The target is a bacterial plasmid stabilization system protein. Its binding site spans two helices, a neighbouring strand and nearby loops, mixing hydrophobic side chains with charged ones.

Target sequence: MLPLSLSRAAVRFLDTLPPRQFRQVARRIIMLMADPRPADAERLRGYEYSRVTVGEYRVIFDIRDDVLCVVAIGERNDDEVYRRLMRR

The starting design is a 93-residue minibinder that meets this site with two helices: QKFIKRIRKILRKIYEILAKLFFKIFNKLNRYLDEIEDAISDEGSEDEEEYFEEAARFFRRIVLIFLRIFSAFAELREKLIKAAEEEEDEEEQ

Computed backbone of the complex, before any changes:
């Protein structure tokens, strides 16, 4: 399993979720540690990030130096997640 | 150089064991909580729902602690990689 790095924003968002959605998204992240390039992962055009969809949410991640870096978690249709990544 | 590589190897082994064990336990408990929640939604009393919600909040706290531990391991691994690179540069001088 890859080492996992979670951004503080990702942790805060995850902690806002209702109990069932929290467990679903957390489970997906842990599965990514074991299978970091799943078939349903989508590469973001124009960026080095990938994403997976979990219900109404998306986990945006990258693999750097064999570390799974979860940089953001947000709602599936929320472009603000991408804008935040670009603002630094 | 060899010393830092040995430490990285040991930490990676410890990390893999811990992550694998947590992965198994988390997946089992997560499924059980989902099944219980579905059963309570159909027929649950207020007392059963309150108890389940407290258990789910406790589970969330534990999961968040482990996710932070995993991130701490990733940070330590990065520091060791940087230290190994610095040792190589010094030896070449």
């Amino acid at each position: 399993m890859l080492p996992l790095s979670l951004s503080r924003a990702a942790v805060r968002f995850l902690d806002t979720l209702p109990p069932r959605q929290f467990r679903q998204v957390a489970r997906r992240i842990i599965m990514l540690m074991a299978d970091p390039r799943p078939a349903d992962a989508e590469r973001l055009r124009g960026y080095e990030y990938s994403r997976v969809t979990v219900g109404e949410y998306r986990v945006i991640f990258d693999i750097r130096d064999d570390v799974l870096c979860v940089v953001a978690i947000g709602e599936r249709n929320d472009d603000e997640v991408y804008r935040r990544l670009m603002r630094r | 150089q060899k010393f830092i590589k040995r430490i990285r190897k040991i930490l990676r082994k410890i990390y893999e064991i811990l992550a694998k064990l947590f992965f198994k336990i988390f997946n089992k408990l997560n499924r059980y909580l989902d099944e219980i929640e579905d059963a309570i939604s159909d027929e649950g009393s207020e007392d059963e729902e309150e108890y389940f919600e407290e258990a789910a909040r406790f589970f969330r706290r534990i999961v968040l602690i482990f996710l932070r531990i995993f991130s701490a391991f990733a940070e330590l691994r990065e520091k060791l990689i940087k230290a190994a690179e610095e040792e190589e540069d010094e030896e070449e001088q």

All structures and effects on binding described here come from computational prediction, not measurement. Each trial mutates the parent, meaning the best binder design so far.

## Trial 1: Ser71

Binder Ser71, in helix 2, hydrogen-bonds to the backbone of target Leu4 and Leu6. What does p.Ser71Thr do?

Result: Predicted binding is improved, and this becomes the parent. Threonine keeps both bonds and also touches target Ser5, probably thanks to its extra methyl group.

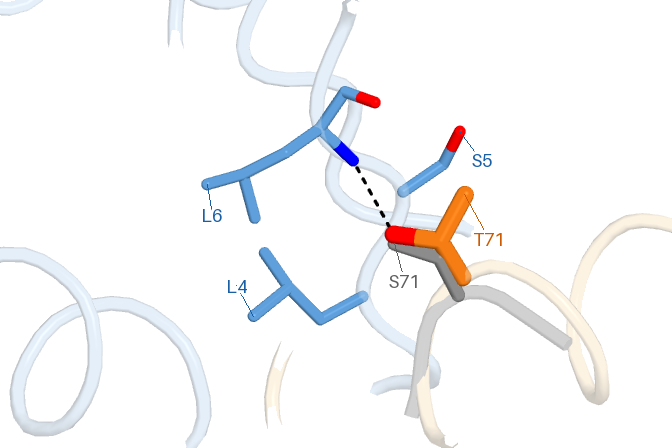
p.Ser71Thr, with the old side chain gray, the new one orange, and target Leu4, Ser5 and Leu6 blue. Only one of the repeated predictions is pictured each time, with dashes for its possible hydrogen bonds; the text goes by what most predictions agree on, which may be fewer bonds.

## Trial 2: Asn30, Asp34, Val63

In helix 1, Asn30 hydrogen-bonds to target Arg23, and Asp34 forms salt bridges with target Arg20 and Arg23. In helix 2, Val63 rests against target Phe22. How does p.Asn30Gln/p.Asp34Glu/p.Val63Arg fare?

Result: The predicted effect is strongly negative. The binder cannot be placed reliably, so its new contacts are unknown. Burying a charge at position 63 is a plausible cause, though no mutation is isolated.

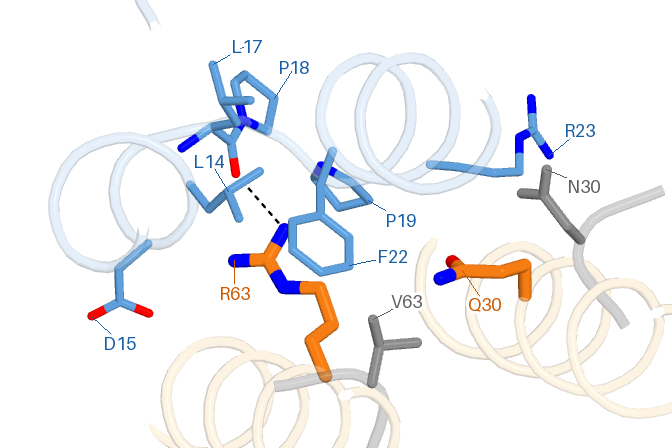
p.Val63Arg and p.Asn30Gln near target Phe22 and Arg23.

## Trial 3: Arg60

Arg60, in helix 2, forms a salt bridge with target Asp15, bonds to the backbone of target Asp15 and Leu17, and touches target Phe22. What follows from p.Arg60Met?

Result: Predicted binding is reduced. Methionine lies against target Asp15 and Phe22 but makes none of the polar bonds, which likely explains the loss.

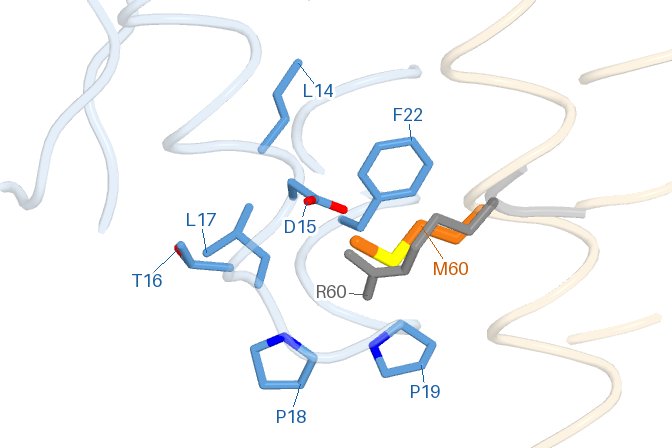
p.Arg60Met near target Asp15, Leu17 and Phe22.

## Trial 4: Arg77

Further along helix 2, Arg77 hydrogen-bonds to the backbone of target Asp65. What about p.Arg77Met?

Result: Predicted binding is essentially unchanged, and the parent stays. Methionine makes no lasting target contact, suggesting that this peripheral bond is dispensable.

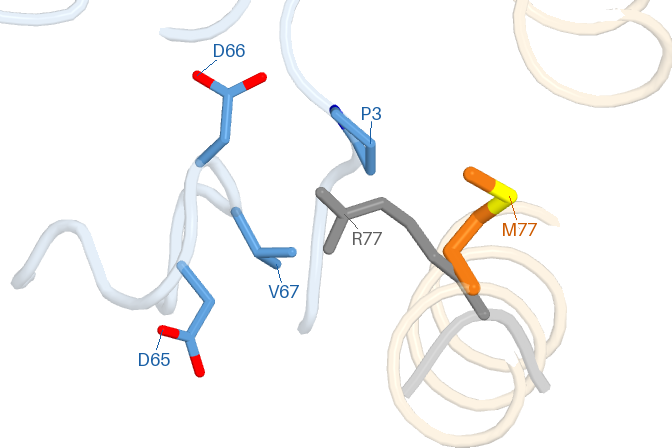
p.Arg77Met near target Asp65 and Val67.

## Trial 5: Val63

Binder Val63 sits against the ring of target Phe22. What happens with p.Val63Ala?

Result: The mutation is predicted to be very harmful. Alanine still touches the ring, but binder Arg60 loses its salt bridge and hydrogen bond to target Asp15. Valine's bulk may both fill space and position its neighbours.

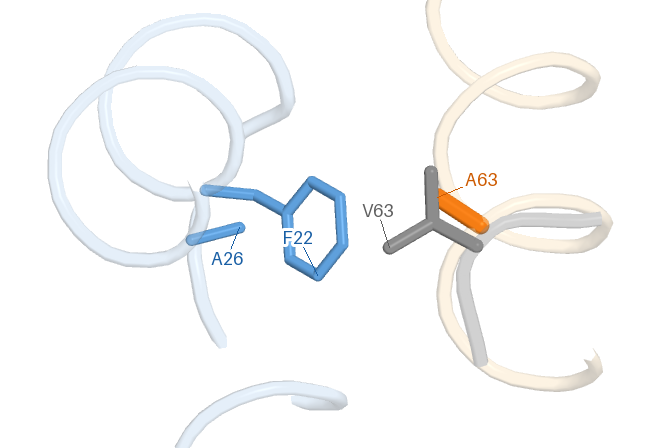
p.Val63Ala beside target Phe22 and Ala26.

## Trial 6: Ala19, Asp38, Thr71

In helix 1, Ala19 grazes target Met1 and Met33, and Asp38 pairs with target Arg20. Binder Thr71 bonds to the target strand. How does p.Ala19Trp/p.Asp38Gln/p.Thr71Phe compare?

Result: Predicted binding is greatly reduced. Tryptophan contacts target Met1, Ile30 and Met33, glutamine loses the salt bridge, and phenylalanine touches target Leu6 without either strand hydrogen bond. The lost polar bonds may outweigh the added packing, but blame cannot be assigned singly.

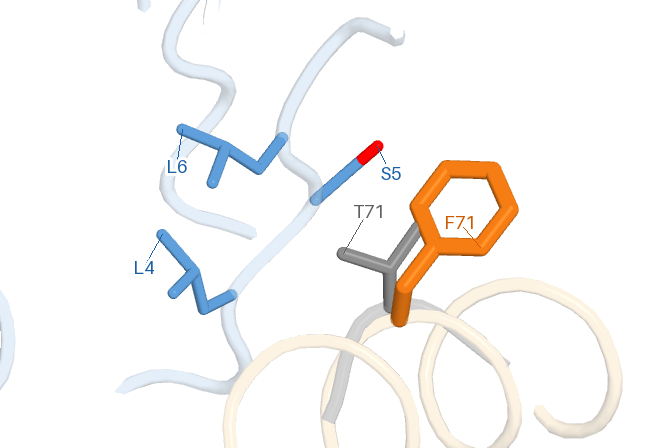
p.Thr71Phe beside target Leu4, Ser5 and Leu6.

## Trial 7: Asn30

Binder Asn30 lies against target Arg23 and hydrogen-bonds to it. What does p.Asn30Ala do?

Result: The predicted effect is positive, and the mutation is carried forward. Alanine only brushes target Arg23 and Arg27, while binder Ala56 gains contact with target Pro19. The contacts offer no clear explanation; alanine's preference for helices may contribute.

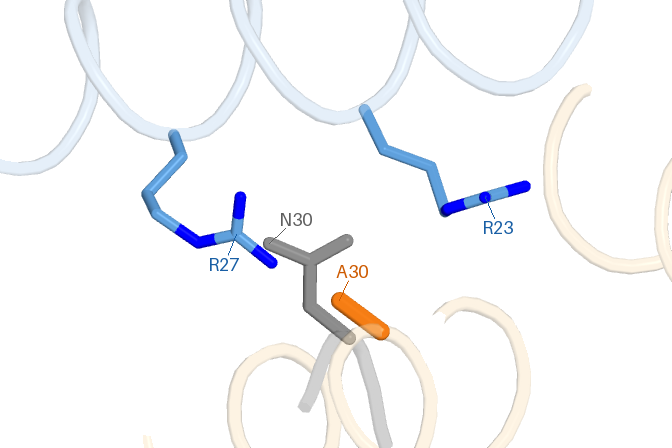
p.Asn30Ala near target Arg23 and Arg27.

## Trial 8: Leu33, Leu64, Ile65

Leu33, in helix 1, touches target Arg23. In helix 2, Leu64 meets target Leu14, Asp15 and Phe22, while Ile65 has no regular target partner. What comes of p.Leu33Ile/p.Leu64Met/p.Ile65Phe?

Result: The combination is predicted to be harmful. Isoleucine and methionine keep the old contacts, methionine adds target Val11, and phenylalanine stays off the target. These contacts do not explain the decline.

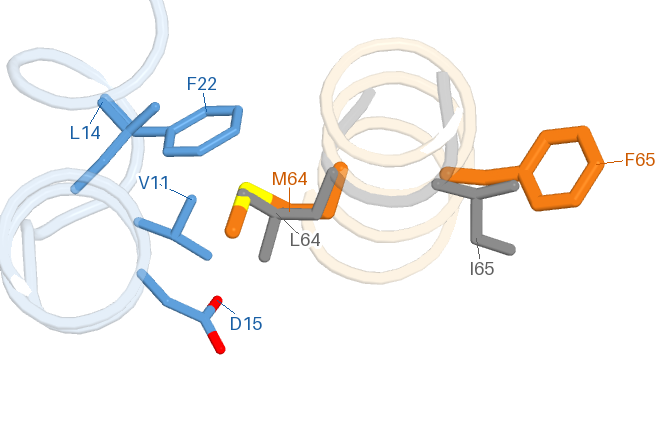
p.Leu64Met and p.Ile65Phe with target Val11, Leu14, Asp15 and Phe22.

## Trial 9: Arg60

Binder Arg60 now bonds to the backbone of target Leu14, Asp15 and Leu17, alongside its salt bridge. What is the effect of p.Arg60Lys, which keeps the charge?

Result: Predicted binding is reduced. Lysine loses the bond to target Leu14 and the salt bridge with target Asp15. Arginine's broad guanidinium group probably reaches more partners at once than a single amine can.

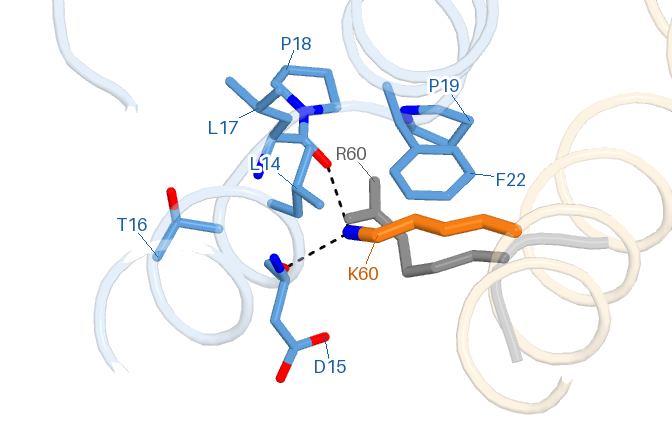
p.Arg60Lys near target Leu14, Asp15 and Leu17.

## Trial 10: Tyr32

Tyr32, in helix 1, makes no consistent contact with the target. Does p.Tyr32Asp matter?

Result: It is predicted to be roughly neutral and is not kept. Aspartate also stays clear of the target, presumably why so little changes.

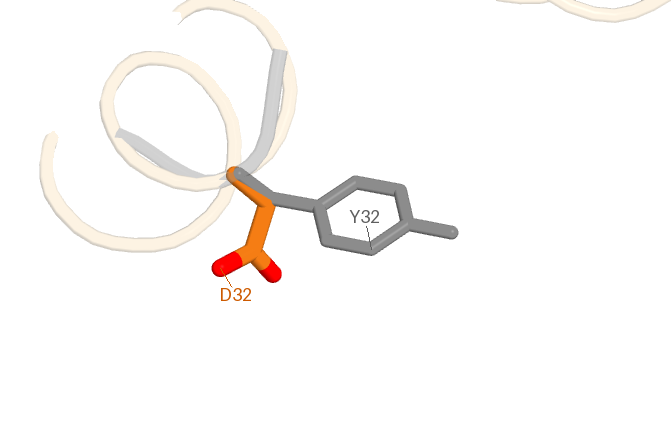
p.Tyr32Asp, with no target residue close enough to draw.

## Trial 11: Phe52, Arg60, Val63

Along helix 2, Phe52 touches target Pro19, Arg60 bonds around target Asp15, and Val63 meets target Phe22. How does p.Phe52Ile/p.Arg60Lys/p.Val63Pro fare?

Result: The predicted effect is sharply negative. Isoleucine loses contact, lysine lacks the salt bridge, and proline still touches target Phe22. Lysine is already unfavourable alone, and proline may add to that by distorting the helix.

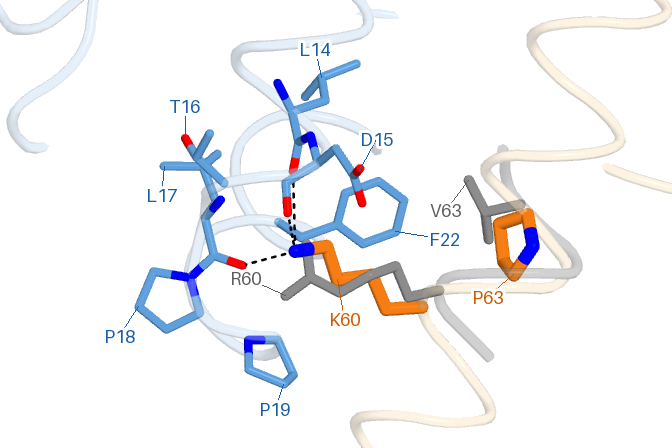
p.Arg60Lys and p.Val63Pro near target Asp15 and Phe22.

## Trial 12: Leu33, Leu64, Leu67

Binder Leu33 touches target Arg23, Leu64 meets target Leu14, Asp15 and Phe22, and binder Leu67 rests on target Leu6. What does p.Leu33Lys/p.Leu64Val/p.Leu67Ile do?

Result: Predicted binding is greatly reduced, with no trustworthy arrangement of the complex. Lysine may repel target Arg23, and the two beta-branched residues may suit the helix poorly.

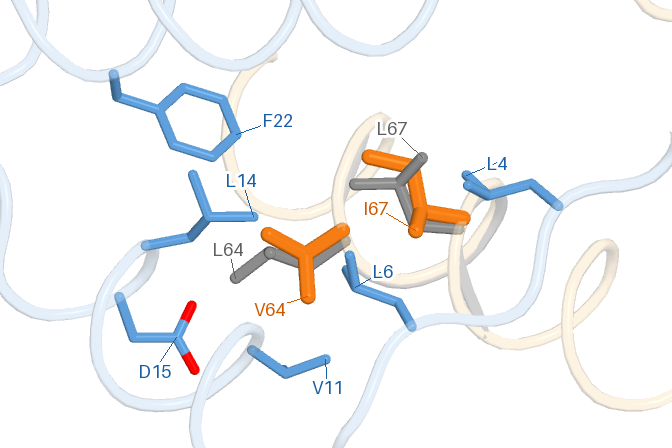
p.Leu67Ile and p.Leu64Val near target Leu6, Leu14 and Phe22.

## Trial 13: Ala74

Ala74, in helix 2, lightly contacts target Pro3, Leu4, Ser5 and Val67. What happens with p.Ala74Asp?

Result: It is predicted to be very harmful. Aspartate presses against target Val67, and binder Arg77 loses its backbone bond. Since that bond seems dispensable in trial 4, the likelier cause is a charge in a tight, largely nonpolar spot.

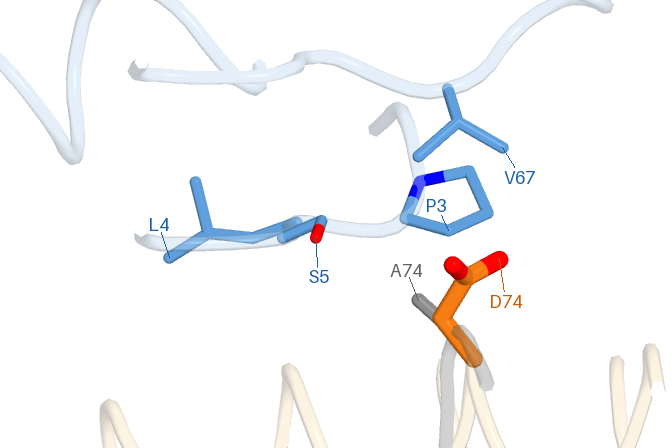
p.Ala74Asp among target Pro3, Leu4, Ser5 and Val67.

## Trial 14: Tyr15, Ala56, Leu64

Tyr15, in helix 1, bonds to the backbone of target Leu2 and Leu4. Binder Ala56 touches target Pro19, and Leu64 meets target Leu14, Asp15 and Phe22. How does p.Tyr15Ile/p.Ala56Gln/p.Leu64Ile compare?

Result: The predicted effect is negative. Binder Ile15 touches only target Pro3, Gln56 adds a bond to target Arg23, and Ile64 trades target Leu14 for Val11. Losing tyrosine's hydrogen bonds is one possible cause.

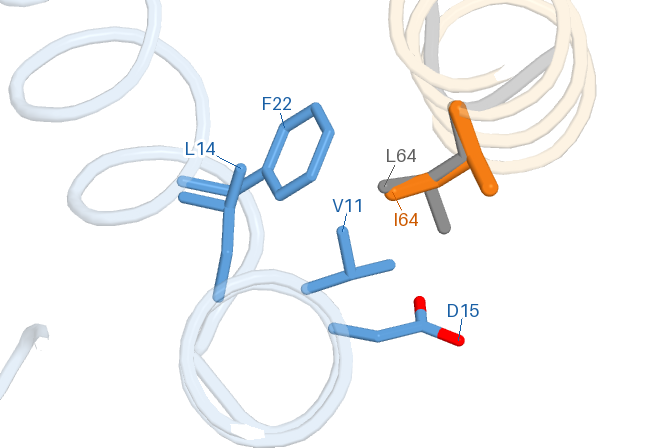
p.Leu64Ile near target Val11, Leu14, Asp15 and Phe22.

## Trial 15: Arg12, Phe23, Leu67

In helix 1, Arg12 has no stable target contact, and Phe23 touches target Met1 and Ile30. In helix 2, Leu67 meets target Leu6. What follows from p.Arg12Ser/p.Phe23Ala/p.Leu67Phe?

Result: Predicted binding is improved, and all three mutations enter the parent. Binder Phe67 reaches target Leu4, Leu6, Leu14, Ala26 and Ile30. Ser12 stays off the target, while binder Glu16, Ala19 and Lys20 join Ala23 in contacting target Met1. The new ring probably fills a hydrophobic pocket, perhaps using room freed at position 23, but no mutation is tested alone.

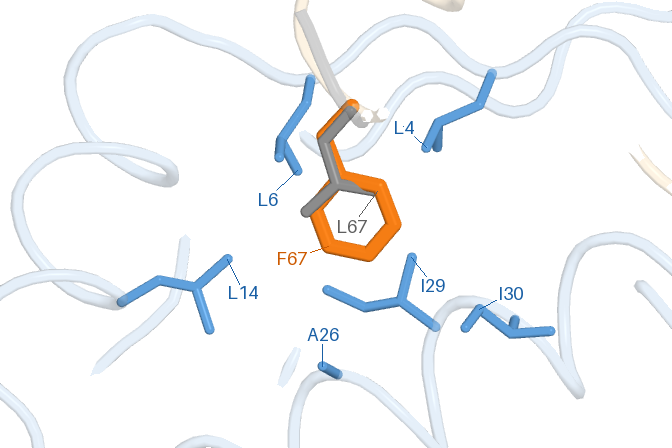
p.Leu67Phe among target Leu4, Leu6, Leu14, Ala26 and Ile30.

## Trial 16: Arg61, Phe67, Phe70

In helix 2, Arg61 pairs with target Asp15, Phe67 occupies that pocket, and Phe70 touches target Leu4 and Met33. What does p.Arg61Met/p.Phe67Met/p.Phe70Met do?

Result: Predicted binding is reduced. Met61 loses the salt bridge, Met67 exchanges target Leu14 for Ile29, and Met70 loses target Leu4. The missing charge, the replacement of rigid rings with flexible chains, or both could be responsible.

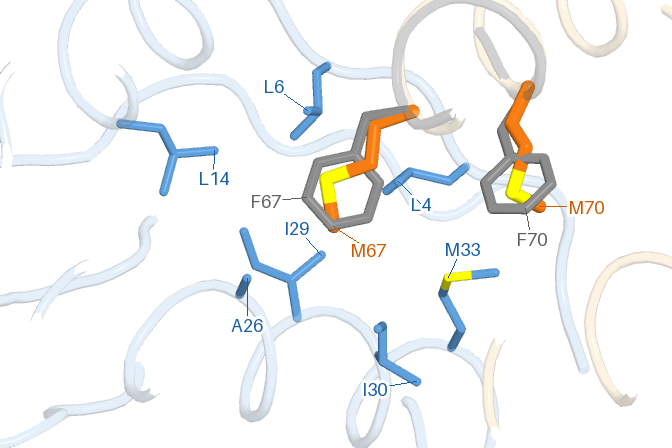
p.Phe67Met and p.Phe70Met near target Leu4, Leu14, Ile29 and Met33.

## What the target wants

The best design comes from trial 15 and carries p.Arg12Ser/p.Phe23Ala/p.Asn30Ala/p.Leu67Phe/p.Ser71Thr. Its predicted binding is greatly improved over the start, with a confidently modelled interface.

Final sequence: QKFIKRIRKILSKIYEILAKLFAKIFNKLARYLDEIEDAISDEGSEDEEEYFEEAARFFRRIVLIFFRIFTAFAELREKLIKAAEEEEDEEEQ

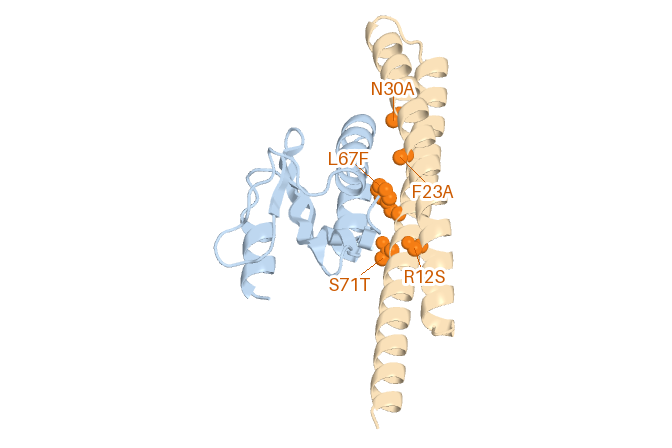
The final complex, with the target pale blue, the binder pale orange and the changed side chains as orange spheres.

The predictions favour a hydrophobic centre on binder helix 2: Val63 and Leu64 against target Phe22, with aromatic rings at positions 67 and 70 near target Leu4. Around it, they favour arginine at 60 for target Asp15 and the nearby backbone, threonine at 71 along the target strand, and alanine at 30 and 74. Binder Tyr15 and the acidic residues facing target Arg20 and Arg23 also look worth keeping, though their contributions are not isolated.

The predictions argue against shrinking Val63, replacing Arg60 even with lysine, or putting aspartate at 74. Combined mutations also cast doubt on a charge or proline at 63 and a bulky ring at 71.